Client: Which surface of the target does this minibinder cover?

Consultant: A patch of loops and neighbouring helices, with exposed tyrosines among charged side chains, on a peptidase C51 domain-containing protein from Archangiaceae. All structures and outcomes here are computed, with no measurements behind them.

Client: The target is: MALSLLSLSLAVTGCGGVEQEDMASEQQLSNEDQAAHADHGHEQDIGTTESAVCGNCDNCVLHARCRQPNLPYGLTYWSEKAAIANSNHAHAGCVALIPTGSAYGHVAYVESVDRTVSPWRVSLREANWQPNTCSGRTGTKDGLGIWNYWCPAGSHTSNCAGPM

The starting binder is: NKEERRYYNREIKKYHELALKNPALLKALKDPKLRKKYPDVFDGGFSSLKEAKEALKEMKKTAKKVKKEQAKQQ

A model of the two together, with the target as the first chain:
Amino acid sequence: MALSLLSLSLAVTGCGGVEQEDMASEQQLSNEDQAAHADHGHEQDIGTTESAVCGNCDNCVLHARCRQPNLPYGLTYWSEKAAIANSNHAHAGCVALIPTGSAYGHVAYVESVDRTVSPWRVSLREANWQPNTCSGRTGTKDGLGIWNYWCPAGSHTSNCAGPM
Amino acid sequence: NKEERRYYNREIKKYHELALKNPALLKALKDPKLRKKYPDVFDGGFSSLKEAKEALKEMKKTAKKVKKEQAKQQ
Repeated sequence: MALSLLSLSLAVTGCGGVEQEDMASEQQLSNEDQAAHADHGHEQDIGTTESAVCGNCDNCVLHARCRQPNLPYGLTYWSEKAAIANSNHAHAGCVALIPTGSAYGHVAYVESVDRTVSPWRVSLREANWQPNTCSGRTGTKDGLGIWNYWCPAGSHTSNCAGPM
Repeated sequence: NKEERRYYNREIKKYHELALKNPALLKALKDPKLRKKYPDVFDGGFSSLKEAKEALKEMKKTAKKVKKEQAKQQ
């Protein structure tokens, strides 16, 4: 029940982005879309080097898998996304698992982690956080709405210390 | 052809939303053979319009079958 109130502010879905304005169609609306990354200049631009490599801007899971090929399959619903969680620590190469208040949730590739500040700052690359757009966001785990992570095998190092 | 992609994304999503409200449909759409045949669709997308069209047809067929079965019992 309490999550229902958050769904209004998170009306953007995962694979179709985040549930934001259309609960039935799950349009796409970034959760307080922070679009704070420098990638604004190349959103929707598929011709750049980074955009050409991963140009799925209409599906968060396909985009994340383009960047992280080891991402497990079968991630339509939030319950399926949540079930793959295996780390509460961010590492570059992980996939952030983000509840949106919808039944789909969202995933985003972790491009980098700044461990020089507390809490750590995580930089994401993602699709469909804004409708049909490839973008990036930078923030804390909580500020980005990250519930947990899926990380490929071998991601943990001695650098896992600190407030995440 | 971004407009066509949006159309199929919306149509396929409708069946995922129906499945969230209908446990029998959800179970039918979680069939491993179906998901292996259309892996991107069951990650909420598709790699090609051909994949989307074929998967949508299968999802419609599955939903109709489940709906008929439920009408006989409920």

What does K to I at position 2 do?

Consultant: Predicted binding is essentially unchanged. The pose shifts, but neither side chain at this end of helix 1 holds onto the target. The starting binder remains the current lead.

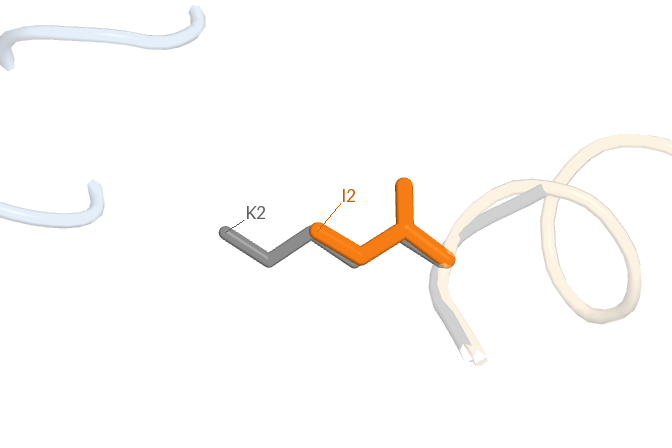
K to I at position 2, old side chain gray and new orange, with no target residues (blue elsewhere) near enough to draw. Dashes in these pictures mark polar contacts in a single prediction; some don't hold up in repeat predictions, and the text doesn't count them.

Client: How about N to K at position 9, L to Y at 20, P to I at 39 and F to L at 42?

Consultant: Computed binding goes down. In the lead, N9 hydrogen-bonds to target D58, L20 lies against target Y77 and A103, P39 meets target Y73, and F42's backbone bonds to target T76. The mutant cannot be placed reliably, and no single swap can be blamed.

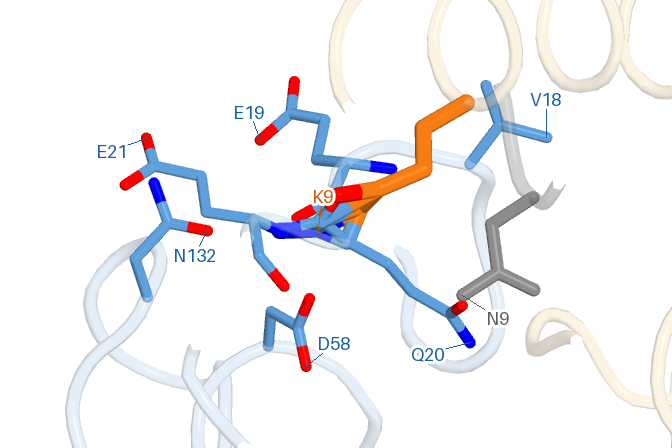
N to K at position 9, with target D58 and N132.

Client: And E to R at position 17, L to A at 20, F to L at 42 and D to E at 43?

Consultant: This mutant underperforms in silico, with no dependable pose. Binder D43, in helix 4, pairs with target R65 and hydrogen-bonds to the backbone of target G74 and L75. Glutamate may be too long there, though the other swaps could matter as much.

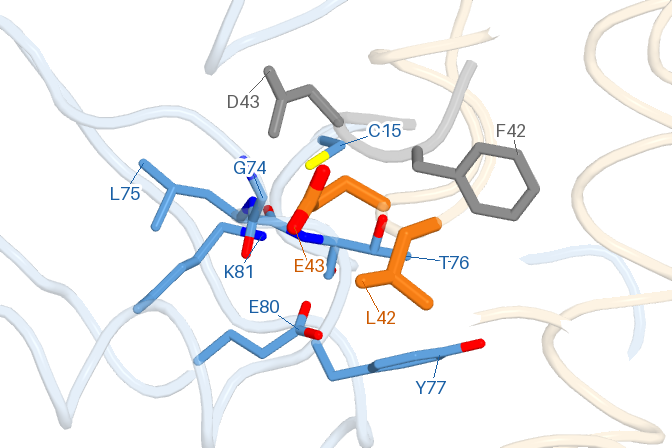
D to E at position 43 and F to L at 42, with target G74, L75 and T76.

Client: What about D to Y at position 43 alone?

Consultant: The predicted effect is negative, and the binder's placement becomes uncertain. A bulky, neutral ring probably cannot replace a small carboxylate that satisfies both an arginine and a loop backbone.

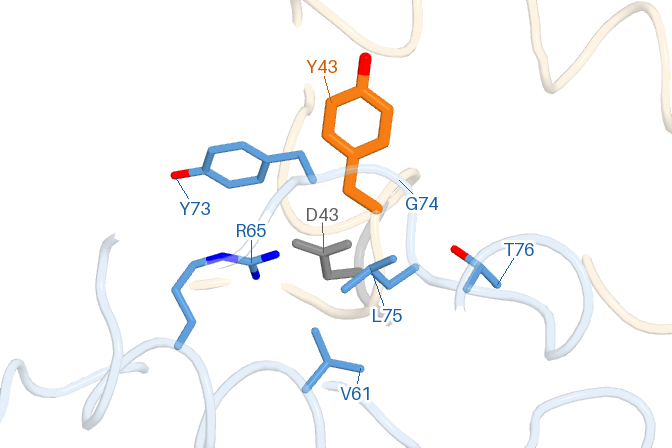
D to Y at position 43, with target R65, G74 and L75.

Client: Suppose that swap comes with K to A at position 13, D to S at 40 and F to W at 42?

Consultant: Predicted binding is again reduced, without a clear pose. Besides losing D43, the binder gives up K13's salt bridge to target E26 and alters D40, which rests on target L62.

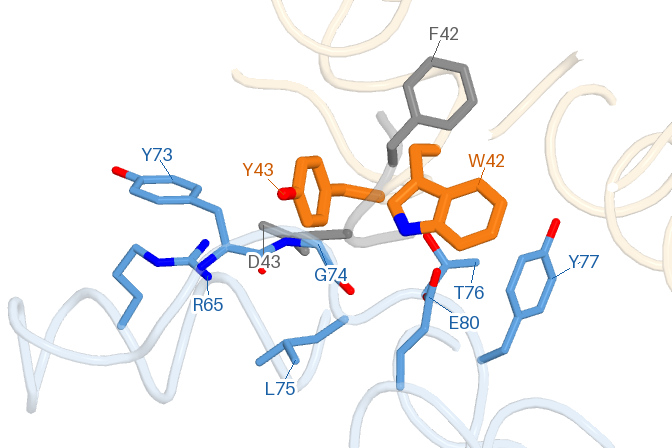
D to Y at position 43 and F to W at 42, with target R65, T76 and Y77.

Client: What of R to N at position 5, K to N at 30, D to H at 43 and G to H at 45?

Consultant: That set is predicted to be damaging. No trustworthy pose emerges, but removing binder R5 and D43 plausibly costs their salt bridges to target D58 and R65.

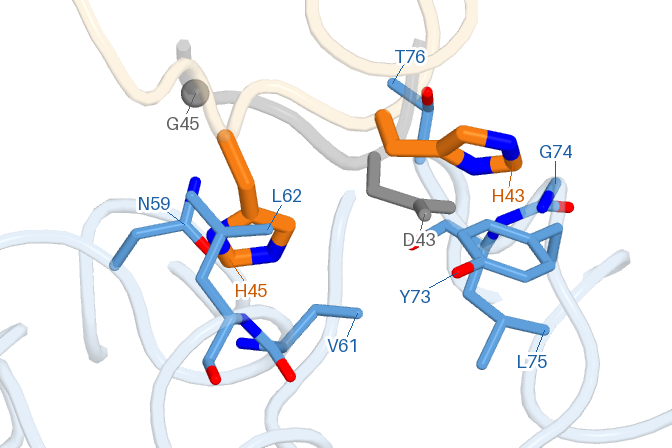
D to H at position 43 and G to H at 45, with target N59, V61 and L62.

Client: And E to Y at position 17?

Consultant: Computed binding falls. Binder E17, in helix 1, lies against target A24 and Y104. A ring may be too large there, although the mutant's placement is too uncertain to tell.

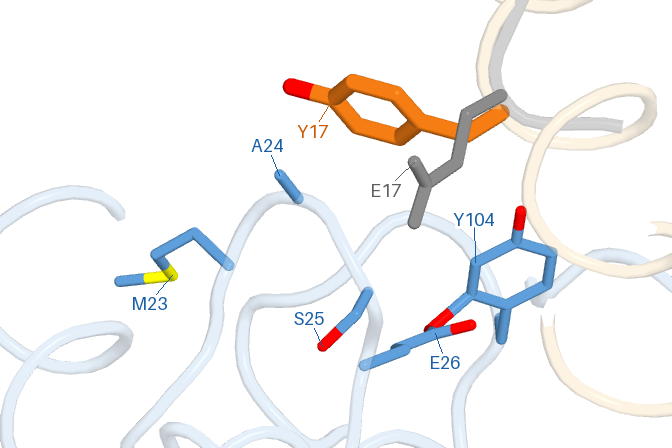
E to Y at position 17, with target A24 and Y104.

Client: How about E to D at position 17, L to F at 29, K to L at 67 and E to Q at 69?

Consultant: Computed binding goes up sharply, and this becomes the current lead. In a shifted pose, D17 hydrogen-bonds to target Y104 through both side chain and backbone, where E17 only leaned on it. F29 grazes target Y77, D43's backbone gains a bond to target T76, and positions 67 and 69 make no lasting contact. The shorter acid may suit Y104 better, but no swap is isolated.

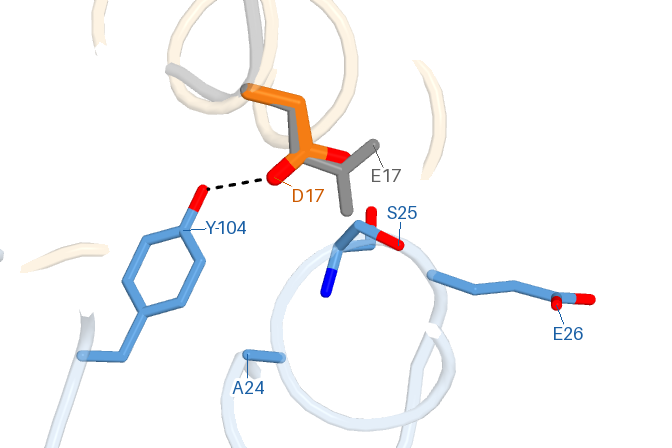
E to D at position 17, with target A24 and Y104.

Client: From there, A to V at position 19, L to E at 20, K to R at 30 and F to G at 42?

Consultant: The predicted effect is strongly negative, leaving no reliable pose. Binder L20 nestles among target Y77, A103 and Y104, where a charge is probably unwelcome. Glycine might also loosen helix 4.

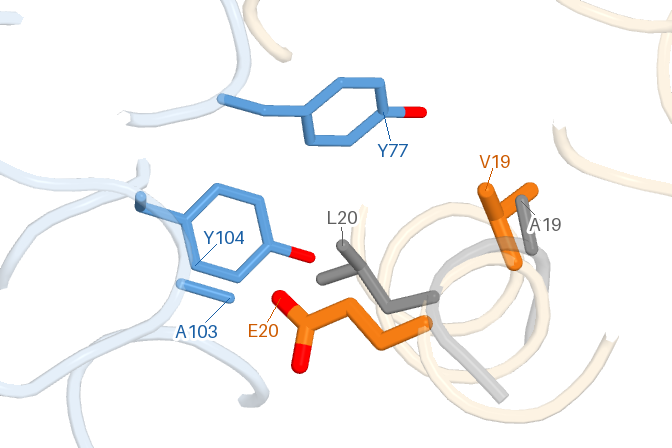
L to E at position 20 and A to V at 19, with target Y77, A103 and Y104.

Client: What does G to L at position 45 do?

Consultant: Predicted binding is greatly reduced. This loop glycine only brushes target N59 and L62; leucine presses against L62 and the pose moves. Despite the added contact, the loop may need glycine's small size or flexibility.

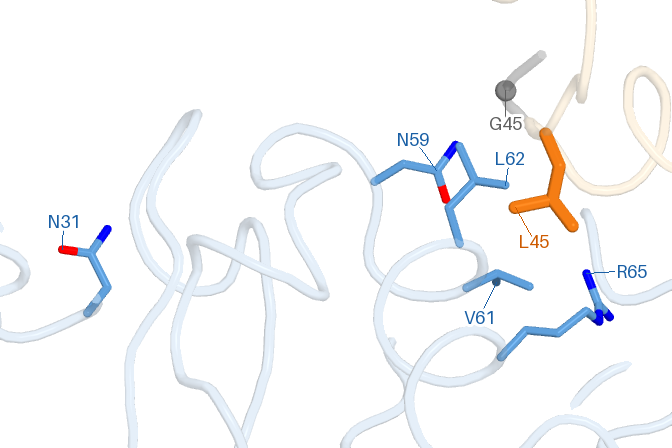
G to L at position 45, with target N59 and L62.

Client: And N to K at position 9 by itself?

Consultant: It outperforms the current lead in silico and replaces it. The pose shifts, and this helix 1 position trades a hydrogen bond with target D58 for one with target N132, perhaps through lysine's longer reach. The same swap appeared in a losing group on the starting binder, so a group's result need not apply to each member.

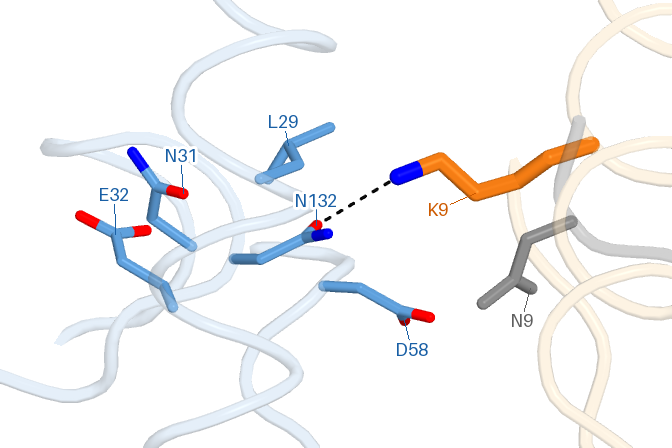
N to K at position 9, with target E32, D58 and N132.

Client: What about K to Y at position 9, L to K at 18, K to S at 30 and D to E at 43?

Consultant: Computed binding drops steeply, and the pose is unresolved. The swaps remove binder K9, which bonds to target N132, and K30, which touches target E80. They also lengthen D43, so keeping its charge may not suffice.

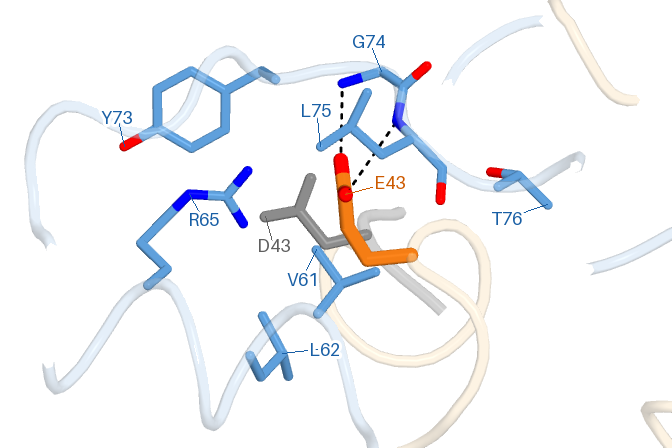
D to E at position 43, with target R65, G74 and L75.

Client: And F to Y at position 42?

Consultant: It is predicted to be tolerated, without displacing the lead. The backbone bond to target T76 persists and the one to target L75 goes, while binder K9 gains bonds to target D58 and N128. Position 42 engages through its main chain, which may explain why an added hydroxyl matters little.

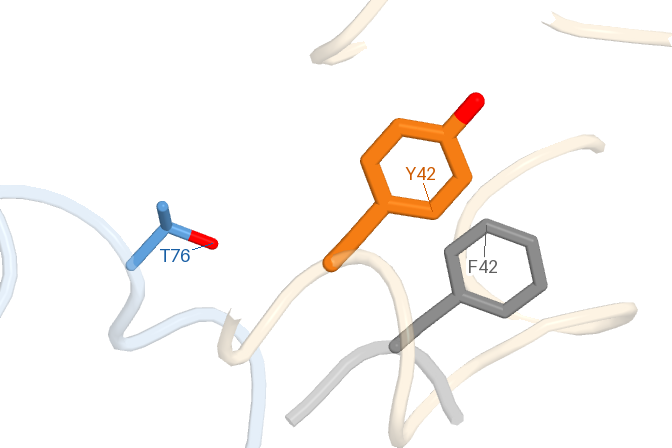
F to Y at position 42, with target T76.

Client: How does D to T at position 43 fare?

Consultant: It underperforms badly in silico. In a shifted pose, threonine touches target Y73 and G74 and makes main-chain bonds to target L75 and T76. The salt bridge to target R65 and the side-chain bonds to the loop vanish, suggesting that the carboxylate is what counts.

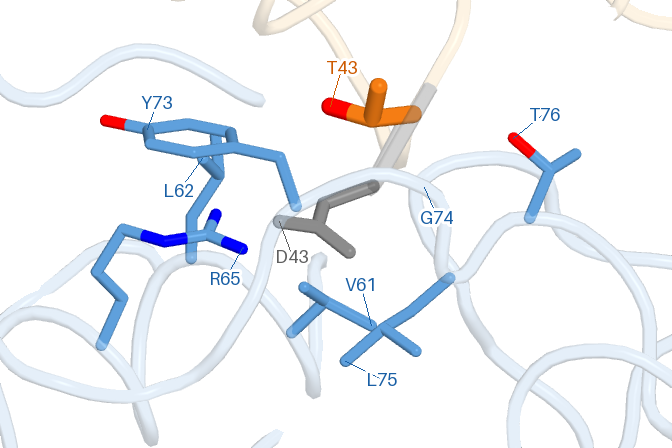
D to T at position 43, with target R65, Y73 and G74.

Client: What of K to Y at position 9, L to F at 20, R to Y at 35 and G to W at 44?

Consultant: Together they are predicted to be very damaging, with no credible pose. Tyrosine cannot reproduce binder R35's salt bridge to target E80, and tryptophan may crowd the spot where G44's backbone bonds to target N59 and T76.

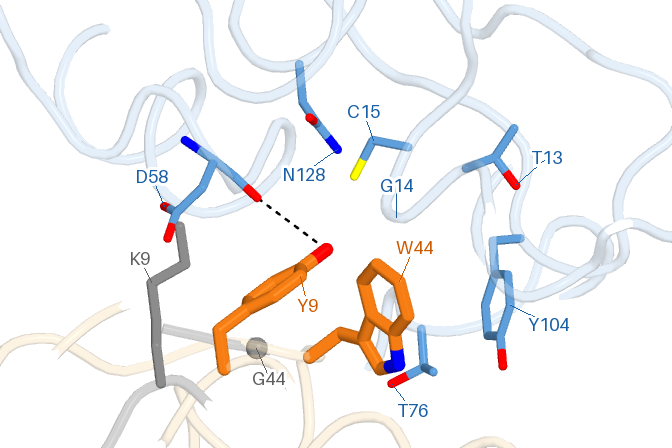
G to W at position 44 and K to Y at 9, with target D58, T76 and Y104.

Client: And R to Y at position 6, H to Q at 16, D to P at 40 and F to L at 42?

Consultant: Predicted binding is much reduced, and placement is doubtful. Binder H16 sits against target T76, Y77 and Y104 and hydrogen-bonds to Y77. Glutamine may fill that space poorly, and proline could distort helix 4.

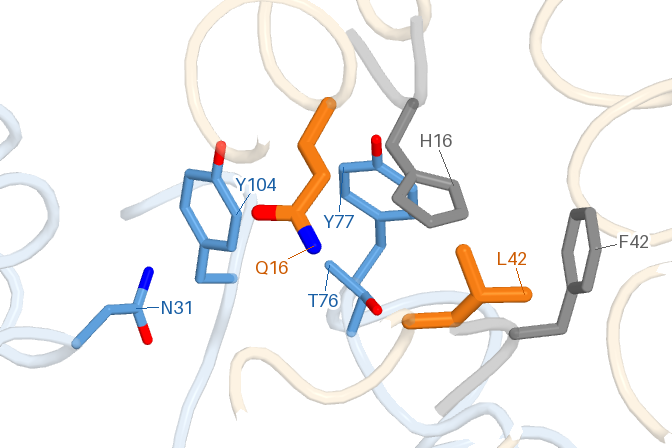
H to Q at position 16 and F to L at 42, with target T76, Y77 and Y104.

Client: What about L to G at position 26?

Consultant: Computed binding stays about level, so the lead stands. This helix 2 position loses contact with target Y77, but the pose shifts and binder H16 gains a backbone bond to that tyrosine, possibly compensating.

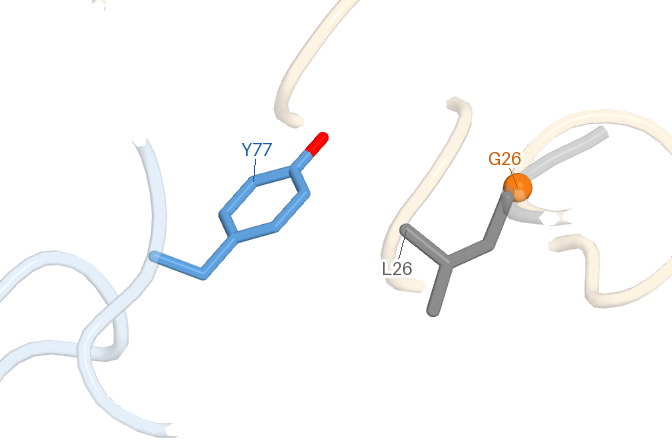
L to G at position 26, with target Y77.

Client: Which design is best overall?

Consultant: The current lead, which far outperforms the start in silico. It carries N to K at position 9, E to D at 17, L to F at 29, K to L at 67 and E to Q at 69.

Its sequence is: NKEERRYYKREIKKYHDLALKNPALLKAFKDPKLRKKYPDVFDGGFSSLKEAKEALKEMKKTAKKVLKQQAKQQ

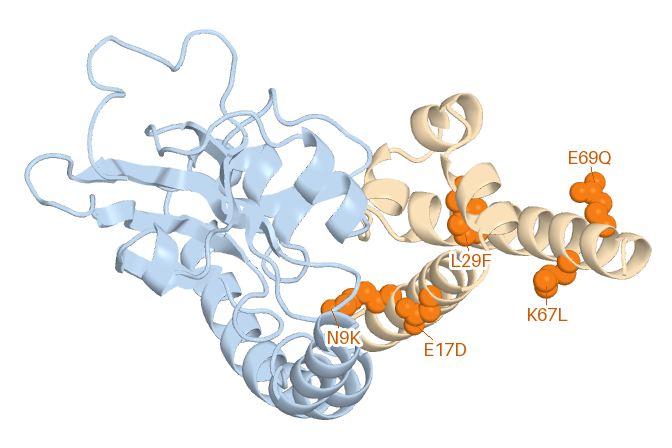
The final complex, target pale blue and binder pale orange, with side chains that differ from the start as orange spheres.

Client: So what does this target want from a binder?

Consultant: The predictions favor aspartate at binder position 43, meeting target R65 and the G74 and L75 backbone, with an aromatic residue at binder position 42 and glycines at 44 and 45. Along helix 1, they favor lysine at 9 reaching target N132, and a design with H16's ring, a short acid at 17 and a hydrophobic L20 around target Y77 and Y104. Binder R5, K13 and R35 pair with target D58, D22 and E80, though none is swapped alone.

Avoid replacing D43 or putting bulk at 17 or 45. Charge at 20 and bulk at 44 also look risky, but that evidence comes only from grouped swaps.